# Fitting an antibody to the loops of an OmpA-like domain

A surface built mostly from loops poses an awkward chemical problem. Nonpolar side chains that favor burial lie next to charges and backbone groups that need either water or a polar partner, and a binder has to accommodate them all. The site considered here, on an OmpA-like domain-containing protein from Bordetella flabilis, was such a surface.

Target sequence: MGHSVVLDAFGAYQPTRVARAAPPASMTETTVIGNFPAKVEKIDGEIRQKLDEIISKARNLNLERVEIKAYAPVFKEFARPHARAAREYLQNNGIPADLISTKVRGNSGALARNWSVAIEIVGTPKPPPASAMPVTSLSPTVLL

The binder was an antibody Fv with a heavy (VH) and a light (VL) variable domain.

Starting sequences: VH: QVQLQESGPGLVAPSQSLSITCTVSGFSLTSYHVNWVRQPPGKGLEWLGMIAQDGSTFYNSALKSRLSISKDNSKSQVFLKMNSLHTDDTARYYCARIYNQKMDYWGQGTTLTVSS VL: DIVLTQSPASLSASVGETVTITCRASGNIDGDLAWYQQKQGKSPQLLVYSASNLADGVPSRFSGSGSGTQYSLKINSLQPEDFGSYYCQHYSIENGTFGGGTKLEIK

Co-folded model of the target and the binder:
Amino acid sequence: MGHSVVLDAFGAYQPTRVARAAPPASMTETTVIGNFPAKVEKIDGEIRQKLDEIISKARNLNLERVEIKAYAPVFKEFARPHARAAREYLQNNGIPADLISTKVRGNSGALARNWSVAIEIVGTPKPPPASAMPVTSLSPTVLL
Amino acid sequence: QVQLQESGPGLVAPSQSLSITCTVSGFSLTSYHVNWVRQPPGKGLEWLGMIAQDGSTFYNSALKSRLSISKDNSKSQVFLKMNSLHTDDTARYYCARIYNQKMDYWGQGTTLTVSS
Amino acid sequence: DIVLTQSPASLSASVGETVTITCRASGNIDGDLAWYQQKQGKSPQLLVYSASNLADGVPSRFSGSGSGTQYSLKINSLQPEDFGSYYCQHYSIENGTFGGGTKLEIK
């Protein structure tokens, strides 16, 4: 990639790499939460801790979507309460409902044996807070 | 080897209570759930309920008021209790493990007769 | 509650024939259906789970199919050991419903 230079109104060179930046790539991050209880009465313990980590990661993204997949052995109906509980917890903690989709699976794979919920978040990273820069450096020459 | 074996009283009078024990080997009750199924003489299978690996219970709604399922993980035992027995409760009672990527397993069953 | 209706209730067939047993659910069960075989005087044995997956050790002449509310068990080229009763089963959150059974008898 060589470093390119743009000439400003006063004839000084400036790097042009910023002006040609590719669109930010979406990040995909999946967290698997195992050991959901067969009857879900409340979200606590390790399940709460992992859901809170997902919420924290989601705050650092311009969210595009969240997909919840819940797994139960043989009969997917035992996974429906797990998907609902995870969805409600994320919504109650600031994840937009219209970005969340849910799917349930009843199979014999490892995720089903462990009563797991896999949550995929997709989005682009947020820029750094503007408060970390001096006011004069917030003019049009902000460097990355 | 995975095995399940039921044991129970054989004969019980009406209005009394049933207690049947399912003893398992070859797997941990903390990793698999166990179902109870019965079959009256000459009739089809009827699901009674399930105890999940975490101890949660699910029951046939028609029998729920009379059923209790519990387990002792350390003894590898699952217990079925049924109150207020009626002659219609005469059946062969099975425990079964149906959660596995491998072959599913049933006990041989134990017969309960409810008679005066 | 989901109700499963098996048909036929009884079926006579000869060794070597191909038979099909059906199970109809009262509502969409999305493939959450198992098939069991029970020989006279024995415990039931799992044949098929998740509508179409053969359990370990089950001969390939057995196959399950279906979706939604309609499911079938097919037995190609019947063998003497295939005679007995067959049951479909669906779990709901509050119960594990069995169909009424199909008795397969030698002709």
């Amino acid at each position: 990639m060589g470093h390119s230079v743009v000439l400003d109104a006063f004839g000084a060179y400036q790097p042009t790499r910023v002006a040609r930046a590719a669109p930010p790539a979406s990040m995909t991050e999946t967290t698997v939460i195992g050991n959901f209880p067969a009857k879900v009465e409340k979200i606590d313990g390790e399940i709460r801790q992992k859901l809170d980590e997902i919420i924290s990661k989601a705050r650092n993204l311009n969210l595009e979507r969240v997909e919840i997949k819940a797994y139960a052995p043989v009969f997917k109906e035992f996974a429906r309460p797990h998907a609902r509980a995870a969805r409600e917890y994320l919504q109650n903690n600031g994840i937009p409902a219209d970005l969340i989709s849910t799917k349930v699976r009843g199979n014999s794979g490892a995720l089903a044996r462990n009563w797991s919920v896999a949550i995929e978040i997709v989005g682009t990273p947020k820029p750094p807070p503007a408060s970390a820069m001096p006011v004069t450096s917030l003019s049009p020459t902000v460097l990355l | 080897q995975v095995q399940l074996q039921e044991s129970g009283p054989g004969l019980v009078a009406p209005s009394q209570s049933l207690s049947i024990t399912c003893t398992v080997s070859g797997f941990s009750l903390t990793s698999y759930h166990v179902n109870w199924v019965r079959q009256p003489p000459g009739k089809g299978l009827e699901w009674l309920g399930m105890i999940a690996q975490d101890g949660s219970t699910f029951y046939n709604s028609a029998l729920k008021s009379r059923l209790s399922i519990s387990k002792d993980n350390s003894k590898s035992q699952v217990f079925l209790k049924m109150n207020s027995l009626h002659t219609d409760d005469t059946a062969r009672y099975y425990c079964a493990r149906i959660y596995n990527q491998k072959m599913d397993y049933w006990g041989q069953g134990t017969t309960l007769t409810v008679s005066s | 509650d989901i109700v499963l209706t098996q048909s036929p209730a009884s079926l006579s067939a000869s060794v070597g024939e191909t038979v099909t047993i059906t199970c109809r659910a009262s509502g969409n069960i999305d493939g959450d259906l198992a098939w069991y075989q029970q020989k006279q005087g024995k415990s039931p044995q799992l044949l098929v789970y998740s509508a179409s997956n053969l359990a370990d050790g089950v001969p390939s002449r057995f196959s399950g199919s279906g979706s939604g509310t309609q499911y079938s068990l097919k037995i190609n080229s019947l063998q003497p050991e295939d005679f007995g009763s067959y049951y479909c089963q669906h779990y709901s959150i509050e119960n594990g419903t069995f169909g009424g059974g199909t008795k397969l008898e030698i002709k």

Numbering runs sequentially along each chain, without an antibody numbering scheme. Binder residues are marked VH or VL, and unmarked residues belong to the target. All structures and effects on binding came from computational prediction, and none was measured. Each round made one mutation in the parent sequence, meaning the best design up to that point.

## The VL loops and CDR-H2

Round 1 tested VL I93S, and predicted binding weakened relative to the parent sequence. In CDR-L3, the isoleucine had rested against the target's P81. Serine is shorter and polar, so it probably gave up that nonpolar contact, although the variant could not be placed reliably enough to confirm this.

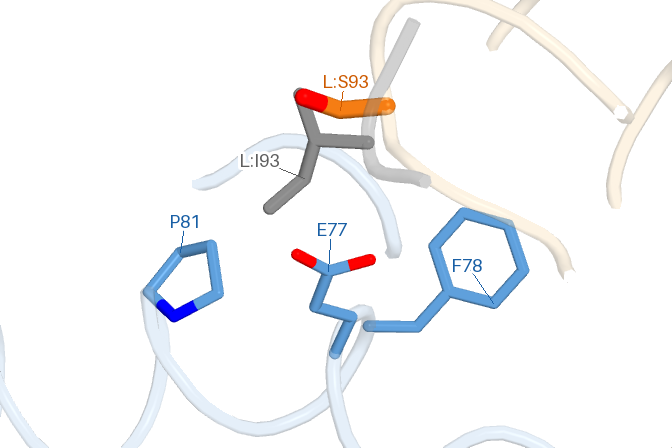
VL I93S is overlaid on the parent's pose near target E77, F78 and P81, with the old side chain gray, the new one orange and target residues blue. Here and below, any dashes link polar atoms that lie close in one sampled model; the text follows the consensus of the predictions, so the two can differ.

In round 2, binding was evaluated for VH D54E, which was predicted to hurt it. The CDR-H2 aspartate had lain against P37 and hydrogen bonded to the backbone of A38. No dependable pose emerged for the variant. Glutamate keeps the charge but adds a methylene, which may have spoiled the geometry of that bond.

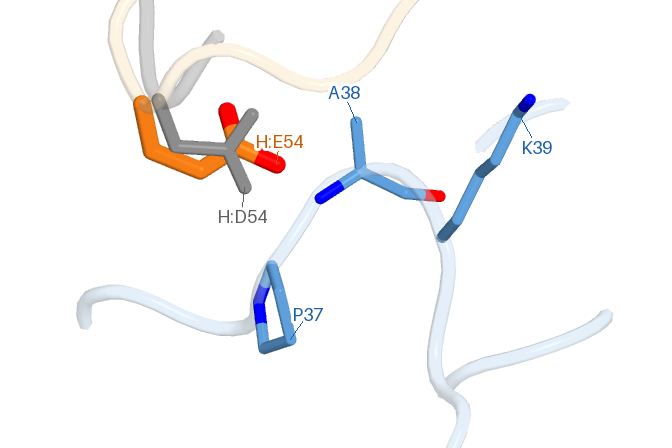
VH D54E is overlaid on the parent's pose beside target P37, A38 and K39.

Round 3 brought VH F58V, which made the antibody a poorer binder in the prediction. This CDR-H2 phenylalanine had covered A38 and K39. The variant's placement was uncertain, but a short, branched valine plausibly could not span the same surface as the ring.

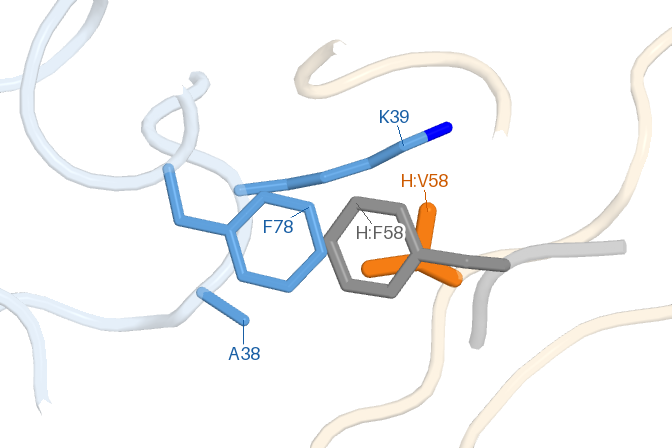
VH F58V is shown with target A38, K39 and F78.

For VH Q53W in round 4, the computed call was weaker binding. The glutamine, also in CDR-H2, had leaned on W115. Two tryptophans can stack, but only with suitable room and orientation. The larger side chain may have lacked these, though there was no trustworthy pose to inspect.

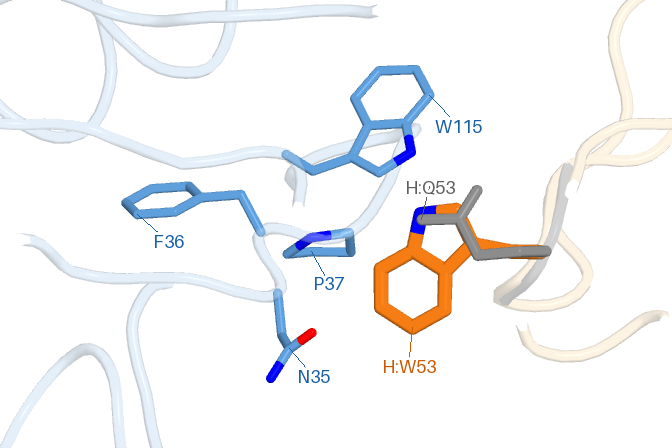
VH Q53W is superimposed on the parent's pose with target N35, F36, P37 and W115.

Round 5 evaluated VL D30A, which hurt modelled binding. The CDR-L1 aspartate had formed a salt bridge with K76. Alanine cannot pair with a charge, a likely reason for the decline, although the variant's position remained unresolved. The starting design was still the parent sequence.

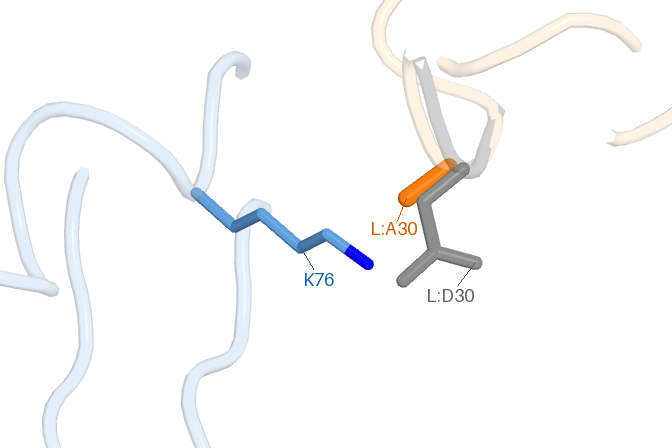
VL D30A is laid onto the parent's pose next to target K76.

## CDR-H3 and CDR-L3

In round 6, VH Q101G was predicted to make the antibody bind far better. The CDR-H3 glutamine had contacted S108, whereas glycine only grazed P73, N107 and A112. The whole pose shifted. VH H33 gained a hydrogen bond to the backbone of R113, and framework residue VH W47 settled against F75 and F78. In exchange, VH Q53 lost its packing against W115, VL D32 against K76, and VL I93 against P81.

Because glycine itself touched so little, its benefit was probably indirect: removing a side chain, or freeing the backbone, may have let the antibody seat differently. VH Q101G was carried forward.

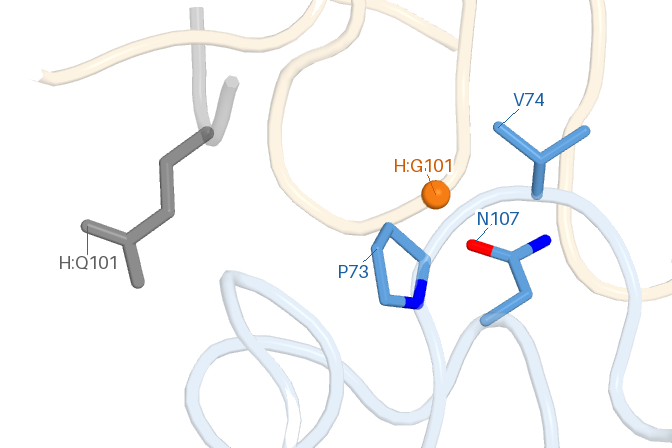
VH Q101G appears with target P73, V74 and N107, with the old binder laid onto the new pose.

Round 7 tested VL Y91E, and predicted binding fell far below that of the new parent sequence. The CDR-L3 tyrosine had packed against V74, F75 and N107, with its backbone hydrogen bonded to that of K76. Glutamate engaged only N107, through packing and a hydrogen bond. Also lost were the contact of VH A52 with W115, the hydrogen bond from VH Q53 to N114 and the salt bridge from VL D30 to K76. A carboxylate seemed poorly suited to this niche of nonpolar side chains and loop backbone.

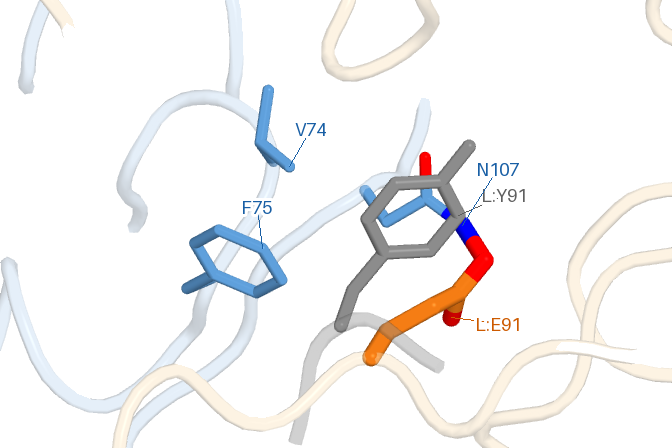
VL Y91E is shown among target V74, F75 and N107.

Binding was next evaluated for VL S92G, in round 8, and was computed to suffer greatly. The CDR-L3 serine had sat against K76, while glycine merely brushed K76 and E77. Across the interface, VH A52 left W115, and hydrogen bonds from VH Q53 to N114 and from VH N100 to R113 disappeared. Here glycine may have loosened a loop that helped position both domains.

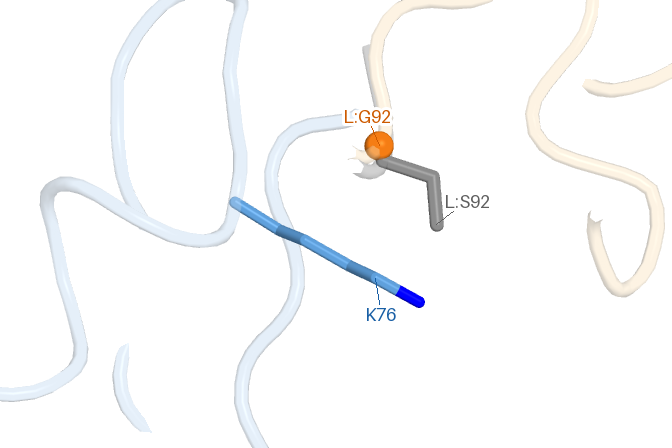
VL S92G is shown beside target K76.

## CDR-H2 and CDR-H3

Round 9 introduced VH F58W, which was predicted to make the antibody bind far worse. In the shifted pose, the phenylalanine reached A38, K39, F78 and W115, and tryptophan touched the same residues. Elsewhere, VL S50 lost its hydrogen bond to the backbone of N107. These contacts did not explain so large a decline.

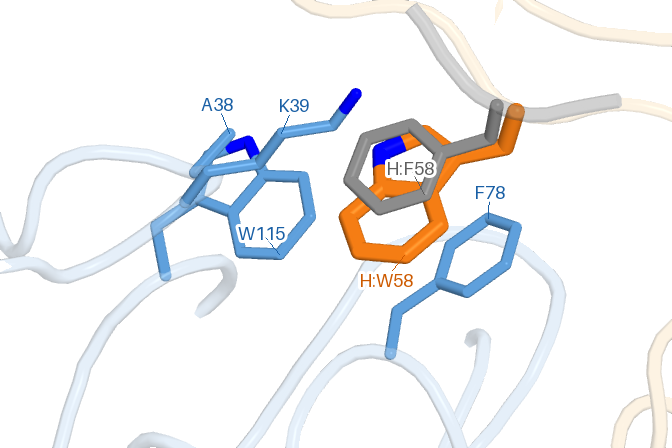
VH F58W is shown with target A38, K39, F78 and W115.

For VH G101S in round 10, the computed call was much weaker binding. Where glycine had skimmed P73, N107 and A112, serine met F75 and hydrogen bonded to the backbone of K76, in a different pose. Since both glutamine and serine fared far worse than glycine, the parent's arrangement probably depended on the space or backbone freedom that glycine allows.

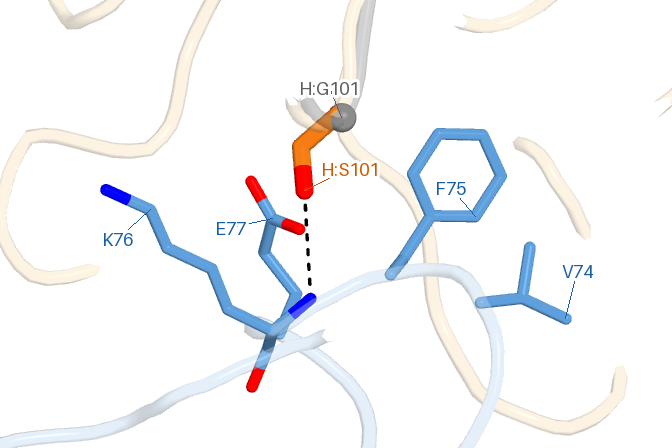
VH G101S appears with target V74, F75, K76 and E77, with the old binder laid onto the new pose.

## CDR-L2 and the adjoining framework

Round 11 evaluated VL S50I, which badly hurt predicted binding. The CDR-L2 serine had hydrogen bonded to the backbone of N107. Isoleucine replaces a hydroxyl with nonpolar bulk and may have crowded that loop, though the variant yielded no reliable arrangement.

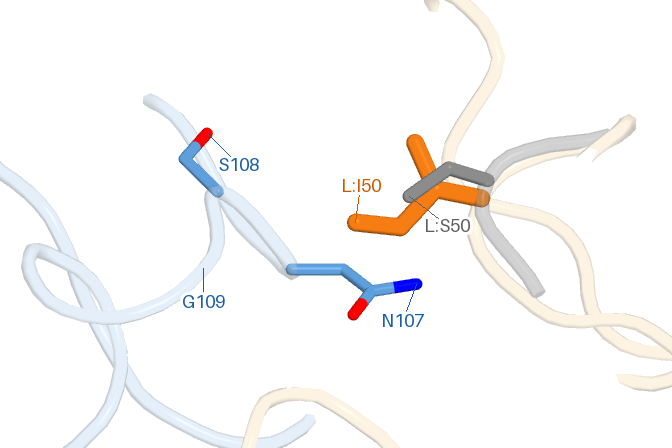
VL S50I is overlaid on the parent's pose near target N107, S108 and G109.

In round 12, VL Y49R made the antibody a far poorer binder in the prediction. This framework tyrosine had made only glancing contact with N107, and the arginine variant could not be placed with confidence. So slight a contact left the result unexplained.

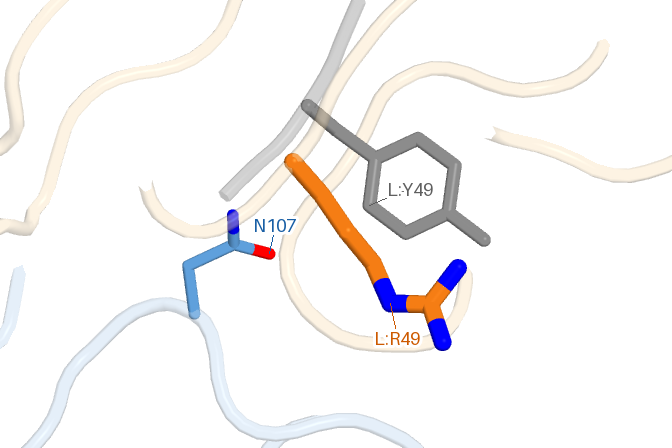
VL Y49R is shown next to target N107.

## CDR-L3 and CDR-H2

Round 13 tested VL I93S again, now alongside VH Q101G, and predicted binding improved on the parent sequence. Isoleucine and serine both lay just within reach of F75 and E77. Neighboring VL S92 gained a backbone-to-backbone hydrogen bond with K76, while VL S50 lost its bond to N107.

Unlike in round 1, the isoleucine no longer had a contact with P81 to lose, so serine may have let the loop adjust at little cost. A mutation rejected in one pose can thus deserve another test in a new one. VL I93S joined the parent sequence.

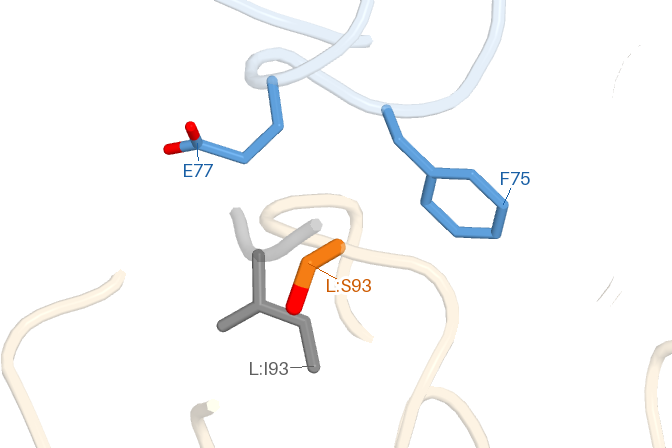
VL I93S is shown with target F75 and E77.

In round 14, binding was evaluated for VH F58G, which was predicted to damage it severely. The mutation removed the ring that had spanned A38, K39, F78 and W115, and no credible pose remained. With valine and tryptophan also disfavored, this position appeared to need the particular size and shape of phenylalanine.

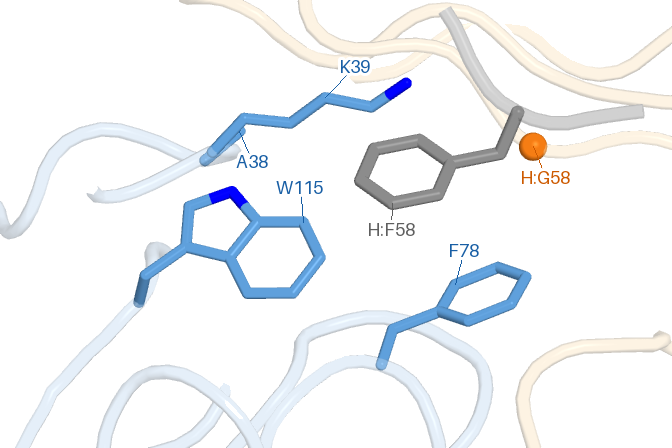
VH F58G is laid onto the parent's pose with target A38, K39, F78 and W115.

Round 15 introduced VL Y91R, which was predicted to make the antibody bind better. The tyrosine had rested against V74 and N107 and shared a backbone hydrogen bond with K76. Arginine kept the V74 contact and the K76 bond, and added hydrogen bonds to the backbones of A72, P73, V74 and N107. Elsewhere, VH M50 lost contact with W115, and VL D32 lost a salt bridge with R105.

Arginine's guanidinium group can donate hydrogen bonds to backbone carbonyls while its hydrocarbon stem packs. A niche lined with carbonyls would also account for the poor showing of glutamate, whose carboxylate cannot donate. VL Y91R was kept.

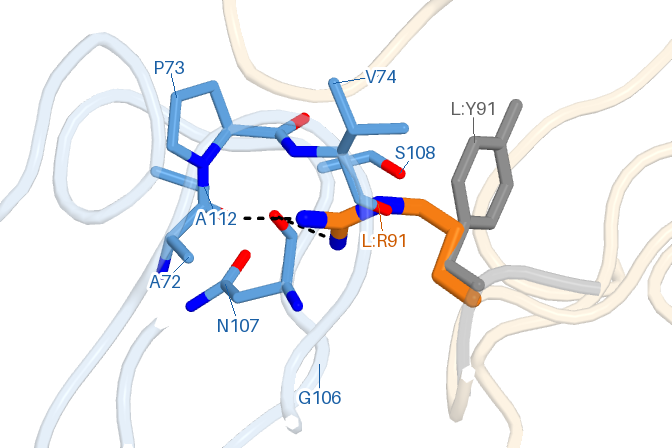
VL Y91R is shown among target A72, P73, V74, G106, N107, S108 and A112.

## The interface as a whole

The best design combined VH Q101G with VL Y91R/I93S. It was predicted to bind far better than the starting antibody, and its interface was modelled with confidence.

Final sequences: VH: QVQLQESGPGLVAPSQSLSITCTVSGFSLTSYHVNWVRQPPGKGLEWLGMIAQDGSTFYNSALKSRLSISKDNSKSQVFLKMNSLHTDDTARYYCARIYNGKMDYWGQGTTLTVSS VL: DIVLTQSPASLSASVGETVTITCRASGNIDGDLAWYQQKQGKSPQLLVYSASNLADGVPSRFSGSGSGTQYSLKINSLQPEDFGSYYCQHRSSENGTFGGGTKLEIK

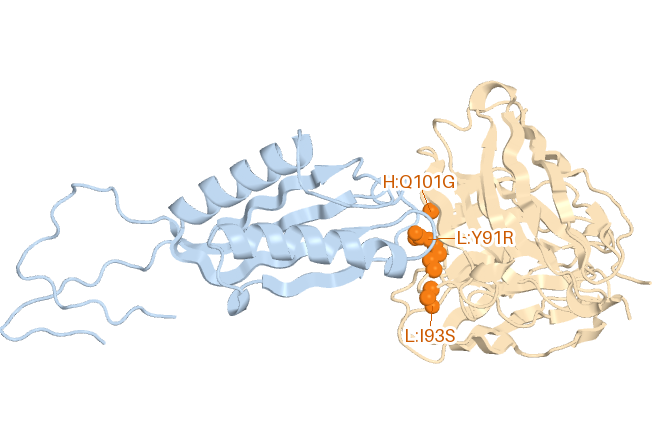
The final complex shows the target in pale blue and the binder in pale orange, with orange spheres for the side chains changed by VH Q101G and VL Y91R/I93S.

For this target, the predictions favored a binder that paired with loop backbone and covered the nonpolar patches nearby. Arginine at VL 91 supplied hydrogen bond donors, while the backbone of VL S92 paired with K76 and E77. Phenylalanine at VH 58 linked A38 and K39 with F78 and W115. Glycine at VH 101 appeared to permit this pose, and serine at VL 93 was favored only once that glycine was present. VH W47 covered V74, F75 and F78, and the polar groups of VH H33, VH Y99 and VH N100 engaged R113, though these positions were never varied.

The predictions also favored keeping serine at VL 50 and VL 92 and tyrosine at VL 49. In the starting pose, they preferred aspartate at VH 54 and VL 30 and glutamine at VH 53. They argued against negative charge at VL 91, a side chain at VH 101, nonpolar bulk at VL 50, glycine at VL 92, and either shrinking or enlarging the side chain at VH 58.